A minibinder against a rhodanese domain-containing protein

The starting design is a 63-residue minibinder that lays two helices against a rhodanese domain-containing protein from Opitutaceae bacterium TSB47.

Target sequence: MTFAFFFAVSLGVNQFRGAPMSVLGGKTHVDKDHGKNEGMPENWKYCNLSDMDSFKATGDLLIIDARPGLFYKYGHIPGAISLPAQTNELGRETGKVLSGVPGNRTIVIYCADAQCENAETVAGQVSRHGYGNIYIFSGGWSEWTETGRPVEK

Starting design: QKNYGKNEKEARLGIKLVAEEIDSPGVDREELREMLEYVERRYGDKLTRKERRELKRLLKRLQ

Predicted structure:
């Protein structure tokens, strides 16, 4: 029996009746000892503004805005789709955003700035959906707007 | 340096946008609460005393 249901279990792994905010410790994957990778390998890279220009030039780019949805509504990177990291049932909503997107699609995720961890949260979900070409635009919305790039509403 | 750093402007915008939307018909109140909690988590130590009071007032209204 697979409890794949409540991956929420990442914090309280084991049982599925619990609320998402239950704190249950648990690390269920195999840990290596020597020369070890701590936890799961990250399946995404970082990119900069110049990389964004290159990605957009190819025309096969999916951009995900991981900021709160209210910020997205008041301005976002052109073509970006809103997927806030705090979305209820983020896994399901990630699946909806990725519906029909080829597994090799370049996916760029951004949030407010270089100190925002929301992009990593979303990147983890995108990675769990089987995508391997994932980047986080590390300068985020702050860099995009301060360098005078186009904005979409 | 790739740290295009914390922007207190973003924090003030977040509080302002919630204040403008909180009385709007049909607004998603959970979205507004999530915005304020986001601002508090990321920028709480950078907010002025006035901004922090406004943020707490708005959060209380959204309970």
């Amino acid at each position: 029996m697979t409890f794949a249901f409540f991956f929420a279990v990442s914090l309280g792994v084991n049982q599925f009746r619990g609320a998402p905010m239950s704190v249950l410790g648990g690390k269920t994957h195999v840990d290596k000892d020597h020369g070890k990778n701590e936890g799961m390998p990250e399946n995404w890279k970082y990119c900069n503004l110049s990389d964004m220009d290159s990605f957009k030039a190819t025309g096969d780019l999916l951009i995900i805005d991981a900021r709160p949805g209210l910020f997205y509504k008041y301005g976002h990177i052109p073509g970006a789709i809103s997927l806030p990291a705090q979305t209820n049932e983020l896994g399901r909503e990630t699946g909806k955003v990725l519906s029909g997107v080829p597994g090799n699609r370049t996916i760029v995720i951004y949030c407010a700035d270089a100190q925002c961890e929301n992009a990593e949260t979303v990147a983890g979900q995108v990675s769990r959906h089987g995508y391997g070409n994932i980047y986080i635009f590390s300068g985020g919305w702050s860099e995009w707007t301060e360098t005078g790039r186009p904005v979409e509403k | 340096q790739k740290n295009y750093g914390k922007n207190e402007k973003e924090a003030r915008l977040g509080i302002k946008l919630v204040a403008e939307e909180i009385d709007s018909p049909g607004v998603d109140r959970e979205e507004l609460r999530e915005m304020l909690e986001y601002v508090e988590r990321r920028y709480g130590d950078k907010l002025t005393r006035k901004e922090r009071r406004e943020l707490k007032r708005l959060l209380k209204r959204l309970q």

Every structure here is predicted, and every statement about binding is inferred from those structures rather than measured.

Binder residues E10, L13 and L17 in helix 1, with L32, M35 and Y38 in helix 2, cover a hydrophobic patch formed by target P68, L70, F71 and Y74. Salt bridges join binder E31 to target K73 and binder R42 to target D113. Binder Y4, in the N-terminal loop, makes a backbone hydrogen bond with target S142.

Each mutant is made from, and compared with, the best design so far, called the template. Substitutions are always in the binder.

Q: Would swapping the template for the M35T mutant improve our hit?

A: Yes, a predicted improvement. In helix 2, threonine keeps methionine's contacts with target L70 and F71, gives up P68, and the pose shifts. A compact, branched side chain may let the helix settle more comfortably on the patch. M35T is carried forward.

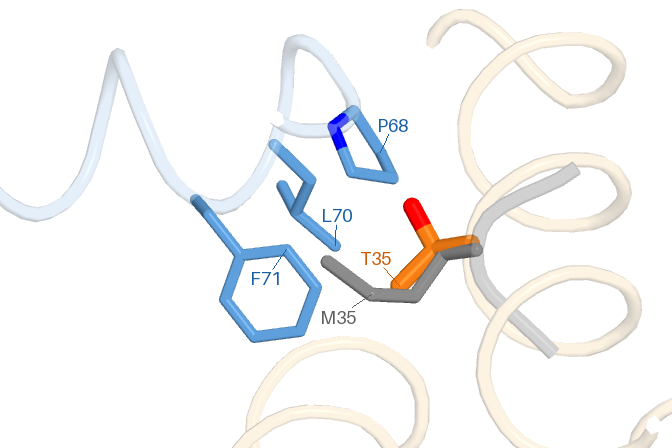
M35T beside target P68, L70 and F71, with the old side chain gray, the new one orange and target residues blue. The close-ups each come from a single predicted structure, whose polar contacts are dashed; the discussion ignores those that don't recur across predictions.

Q: How does Y38D alter the way the binder recognises the target?

A: Predicted recognition worsens. The helix 2 tyrosine lies against target P68 and F71. Aspartate keeps P68 and hydrogen-bonds to target N118, but loses F71. New hydrogen bonds here and elsewhere apparently cannot replace the ring's packing. The template stays.

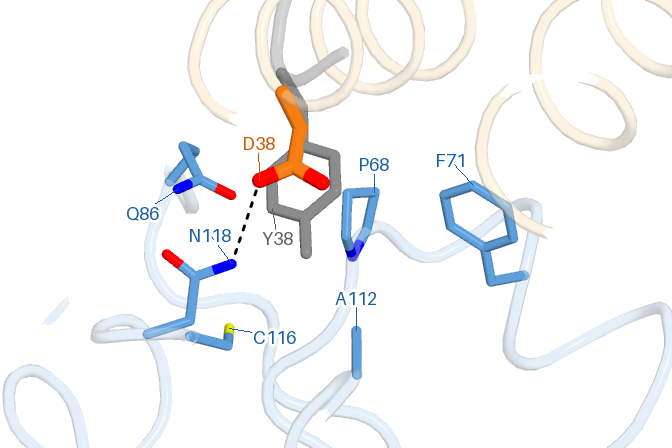
Y38D with target P68, F71 and N118.

Q: Can N7T be regarded as beneficial for engaging the target?

A: No, it is predicted to be inconsequential. The loop asparagine hydrogen-bonds to target Q115, whereas threonine finds no lasting partner. That bond seems to add little, perhaps because water can satisfy the same groups. The template keeps N7.

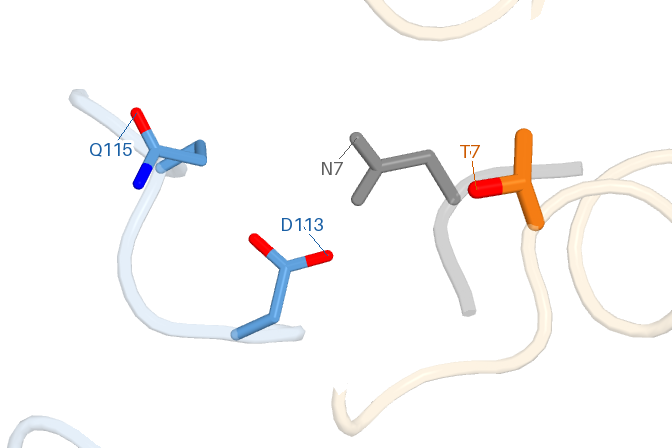
N7T with target D113 and Q115.

Q: Does T35S reduce binding to the target?

A: Yes, predicted binding falls. Serine lacks threonine's methyl group, and although it still meets target L70, it no longer reaches F71. This small piece of nonpolar surface probably matters, and the template keeps T35.

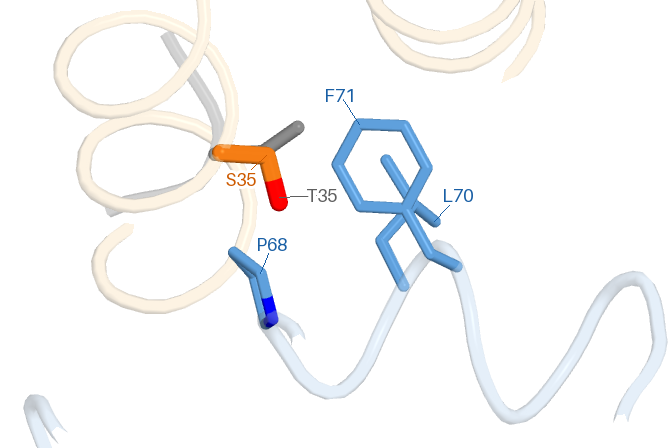
T35S with target P68, L70 and F71.

Q: Would adopting G5E improve our hit?

A: No, the prediction is a lateral change. Neither glycine nor glutamate holds a contact with the target from this loop position, so the added charge presumably faces solvent in this template. The substitution is not kept.

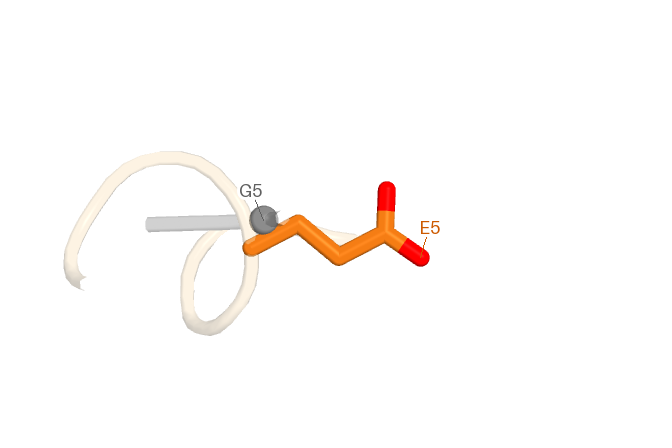
G5E, with no target residue near enough to be drawn.

Q: How does G14V alter recognition of the target?

A: Predicted recognition worsens sharply. The helix 1 glycine only grazes target F71, and with valine the binder cannot be placed reliably. There may be no room for a side chain here, though without a trustworthy pose that remains a guess. The template keeps G14.

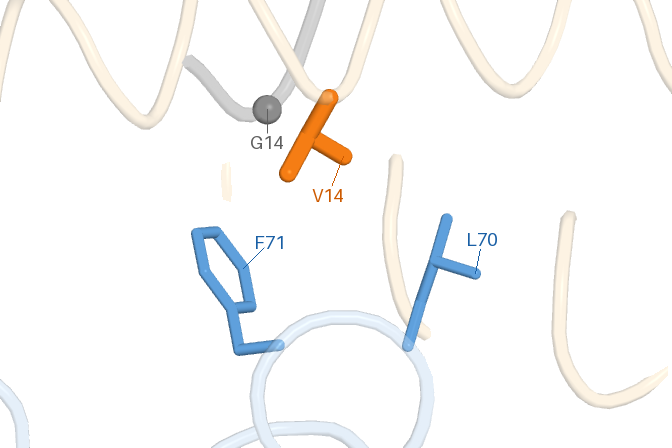
G14V with target L70 and F71.

Q: Can T35W be regarded as beneficial for engagement?

A: No, it is predicted to be highly detrimental. Threonine sits against target L70 and F71, while the tryptophan mutant has no dependable pose. Together with methionine and serine, this suggests a tight space suited to a small, branched residue. The template is unchanged.

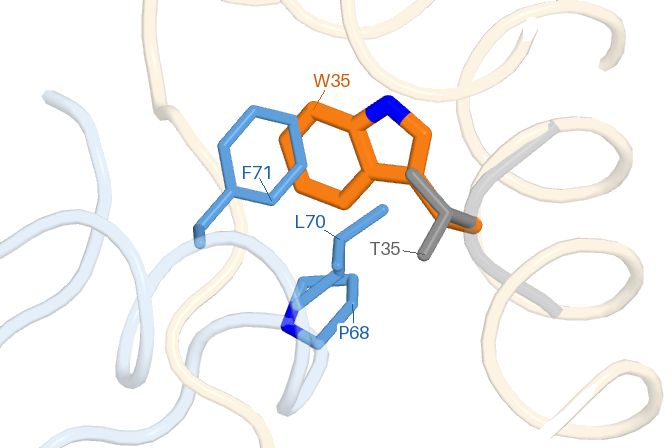
T35W laid onto the template's pose, with target P68, L70 and F71.

Q: Does E31V reduce binding?

A: Yes, modelled binding drops steeply. The helix 2 glutamate lies along target G69, L70 and K73 and forms a salt bridge with the lysine. Valine retains only L70. The site appears to need glutamate's reach and charge, so E31 stays.

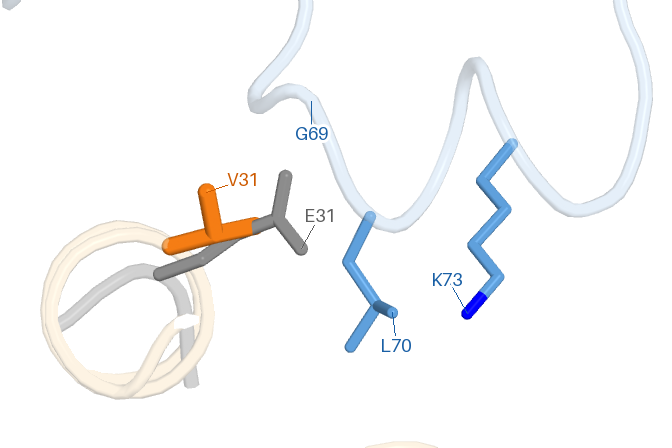
E31V with target G69, L70 and K73.

Q: Would swapping the template for the E10F mutant improve our hit?

A: Yes, a large predicted improvement. The helix 1 glutamate touches target F71 and A112, but sits close to the like charge of target D113. Phenylalanine rests against target A112, W141 and S142. The binder's loop also engages further: Y4 gains a backbone-to-backbone hydrogen bond with target A114 and contact with G139, while N7 gains a backbone hydrogen bond with target D113. Relief of repulsion and aromatic packing probably both contribute. E10F joins M35T in the template.

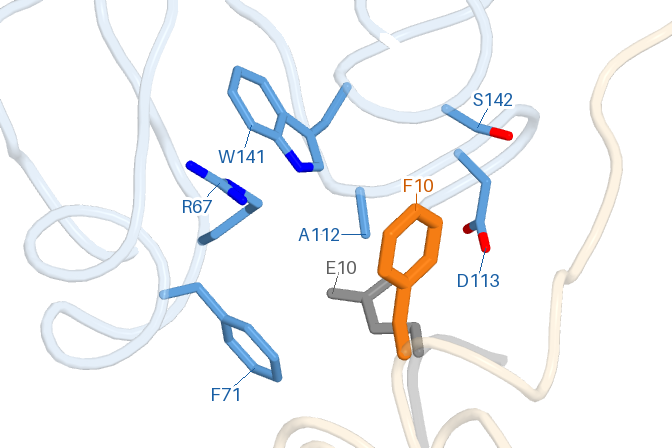
E10F with target F71, A112, D113, W141 and S142.

Q: How does Y43F alter recognition?

A: Computed recognition becomes much worse. Removing the hydroxyl from this helix 2 residue removes its hydrogen bond to target D113. The pose shifts, and binder Y4 loses target A114, G139 and S142, suggesting that the bond helps position the whole binder. The template keeps Y43.

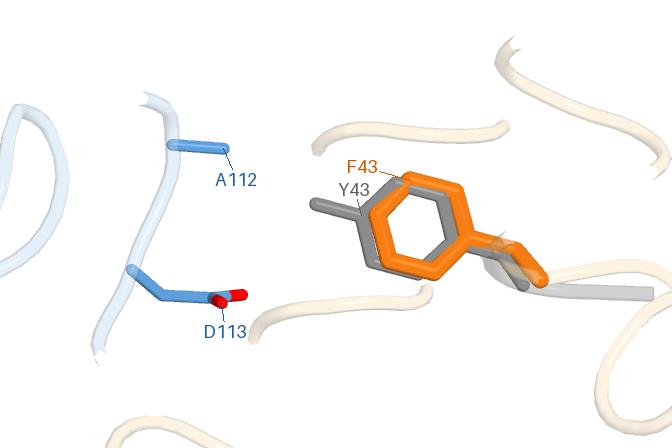
Y43F with target A112 and D113.

Q: Can L17F be regarded as beneficial?

A: No, it is expected to be strongly detrimental. From helix 1, phenylalanine adds target F71 to leucine's contacts with L70 and Y74, and binder E20 and E21 gain hydrogen bonds to target Y74. However, binder Y4 and N7 lose hydrogen bonds to the target. The larger ring may improve local contact at the loop's expense. L17 stays.

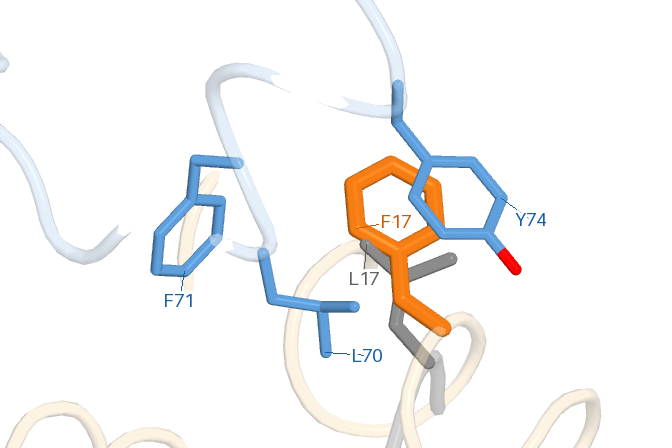
L17F with target L70, F71 and Y74.

Q: Does K6R reduce binding?

A: No, predicted binding holds. Lysine and arginine both merely brush target D113 from the loop, so exchanging one positive side chain for another seems to matter little. The template keeps K6.

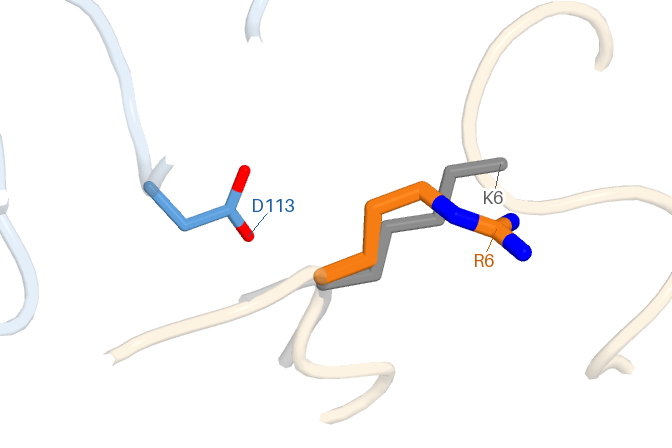
K6R with target D113.

Q: Would adopting Y38F improve our hit?

A: No, a large predicted setback. In this template, the tyrosine contacts target P68, F71, C111, C116 and N118. Phenylalanine loses F71 and C111, and binder Y4 loses target A114, S142 and E143. No hydrogen bond is seen for the hydroxyl, so it may instead fill space or set the ring's position. Y38 stays.

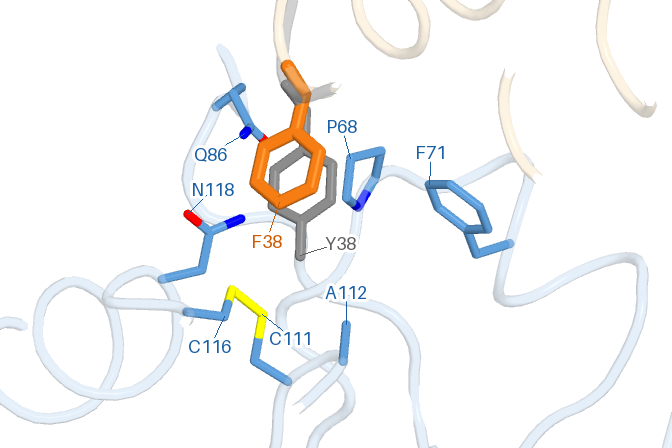
Y38F with target P68, F71, C111, C116 and N118.

Q: How does E34N alter recognition?

A: Predicted recognition is essentially unchanged. Both side chains lean on target Q86 from helix 2, so this contact appears to need neither glutamate's charge nor its full length. The template keeps E34.

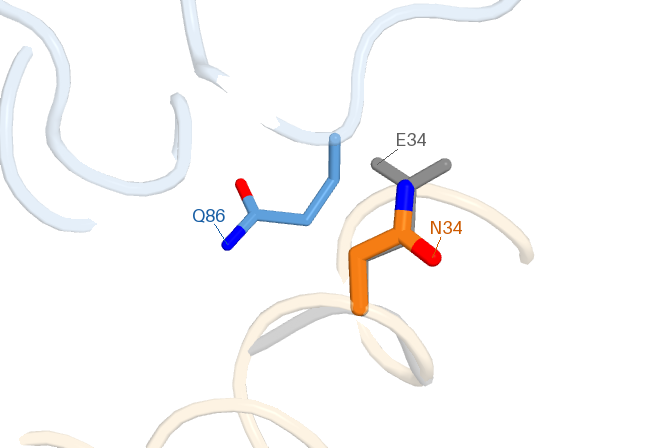
E34N with target Q86.

Q: Can R42L be regarded as beneficial for engagement?

A: No, it is predicted to be very detrimental. The helix 2 arginine forms a salt bridge with target D113, hydrogen-bonds to the backbone of A114 and Q115, and rests on C116. Leucine keeps only C116, and binder Y4 loses contacts too. This target loop seems to call for a charged hydrogen-bond donor. R42 stays.

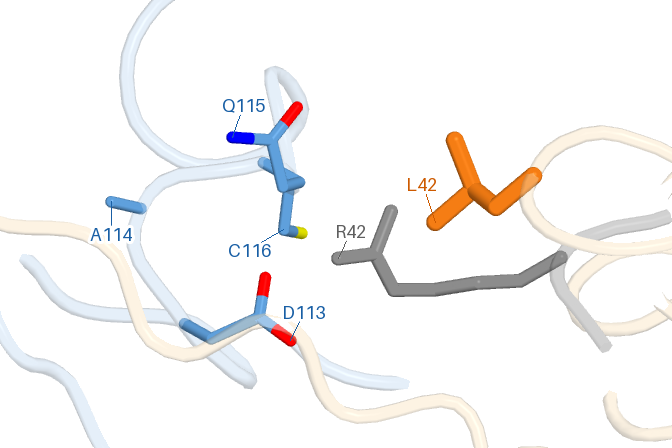
R42L with target D113, A114, Q115 and C116.

Q: Does L32I reduce binding?

A: Yes, predicted binding falls greatly. Leucine reaches target L70 from helix 2, but isoleucine makes no lasting contact. Binder F10 also loses target A112, and binder L13 loses target Y74. The isomers are similarly hydrophobic, so the position of the branch is the likely cause. The template keeps L32.

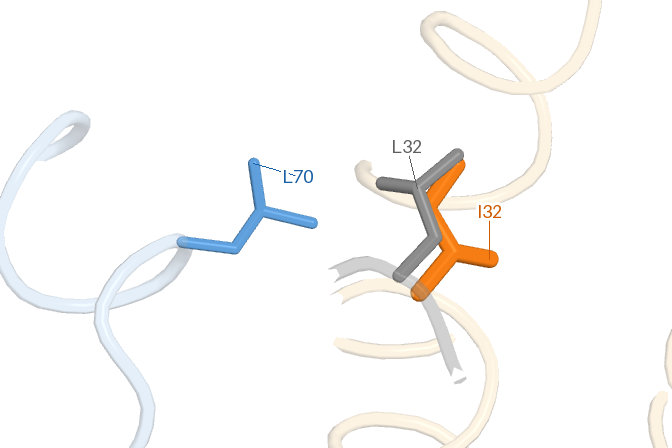
L32I with target L70.

Q: Would swapping the template for the G5F mutant improve our hit?

A: No, a major predicted setback. The loop glycine now skims target D113 and A114. Phenylalanine contacts target Q115, while binder Y38 loses target C111. These changes hardly explain so large a drop. Glutamate is tolerated here before E10F, so either the ring's bulk or the loop's closer engagement could matter. G5 stays.

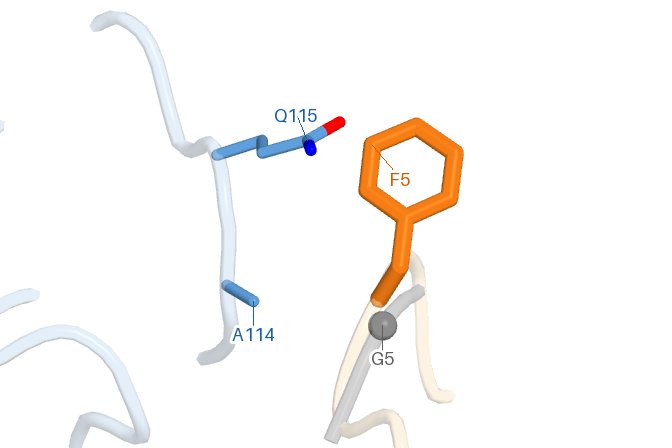
G5F with target A114 and Q115.

Q: How does F10L alter recognition?

A: Modelled recognition worsens greatly. Phenylalanine fits against target A112, W141 and S142, whereas leucine makes only glancing contact with F71 and W141. Binder Y4 also loses target A114, G139 and S142. Being uncharged and hydrophobic is apparently not enough without the ring's broad face. The template keeps F10.

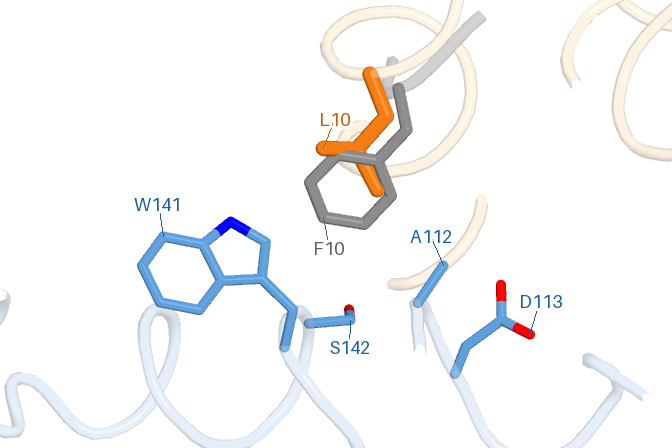
F10L with target A112, D113, W141 and S142.

Q: Can R42A be regarded as beneficial?

A: No, it is computed to be severely detrimental. Alanine loses all of arginine's contacts along target D113 to C116, and binder N7 loses its hydrogen bonds to target D113 and E146. Since leucine also fares badly, the missing polar interactions are the likely shared cause. R42 stays.

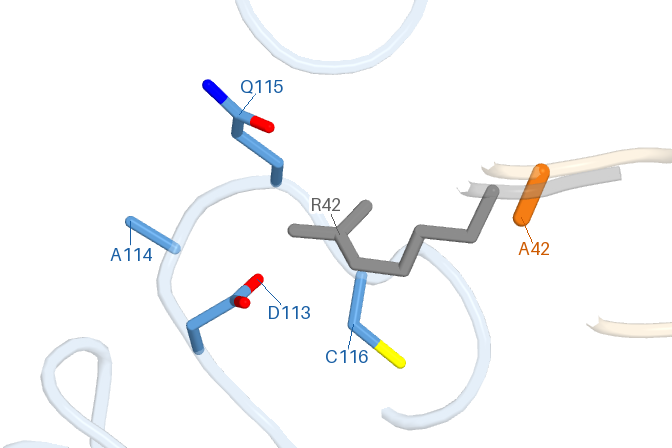
R42A with target D113, A114, Q115 and C116.

The best design overall is M35T+E10F, which has a confidently modelled interface and is predicted to bind far better than the starting design.

Final design: QKNYGKNEKFARLGIKLVAEEIDSPGVDREELRETLEYVERRYGDKLTRKERRELKRLLKRLQ

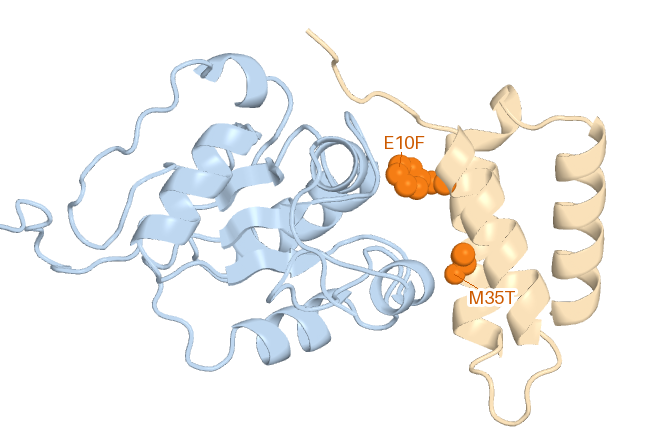
The final complex, with the target pale blue, the binder pale orange and the substituted side chains F10 and T35 as orange spheres.

The predictions favor a binder that fits the hydrophobic patch around target L70 and F71 closely, with leucine at binder positions 17 and 32, glycine at 14, threonine at 35 and tyrosine at 38. Beside target A112 and W141, they favor an aromatic ring at binder position 10 over an acid or a leucine.

They also favor specific polar partners: binder E31 for target K73, and binder R42 and Y43 for the target loop containing D113. Binder positions 6, 7 and 34 tolerate the modest substitutions tried.

The changes to avoid in the binder are added bulk at 14, 17 or 35, trimming 35 to serine, phenylalanine at 5, isoleucine at 32, nonpolar replacements at 31 or 42, and removal of the hydroxyl at 38 or 43. Many of the large predicted setbacks also cost binder Y4 some of its contacts, so a substitution is best judged by its effect across the whole interface.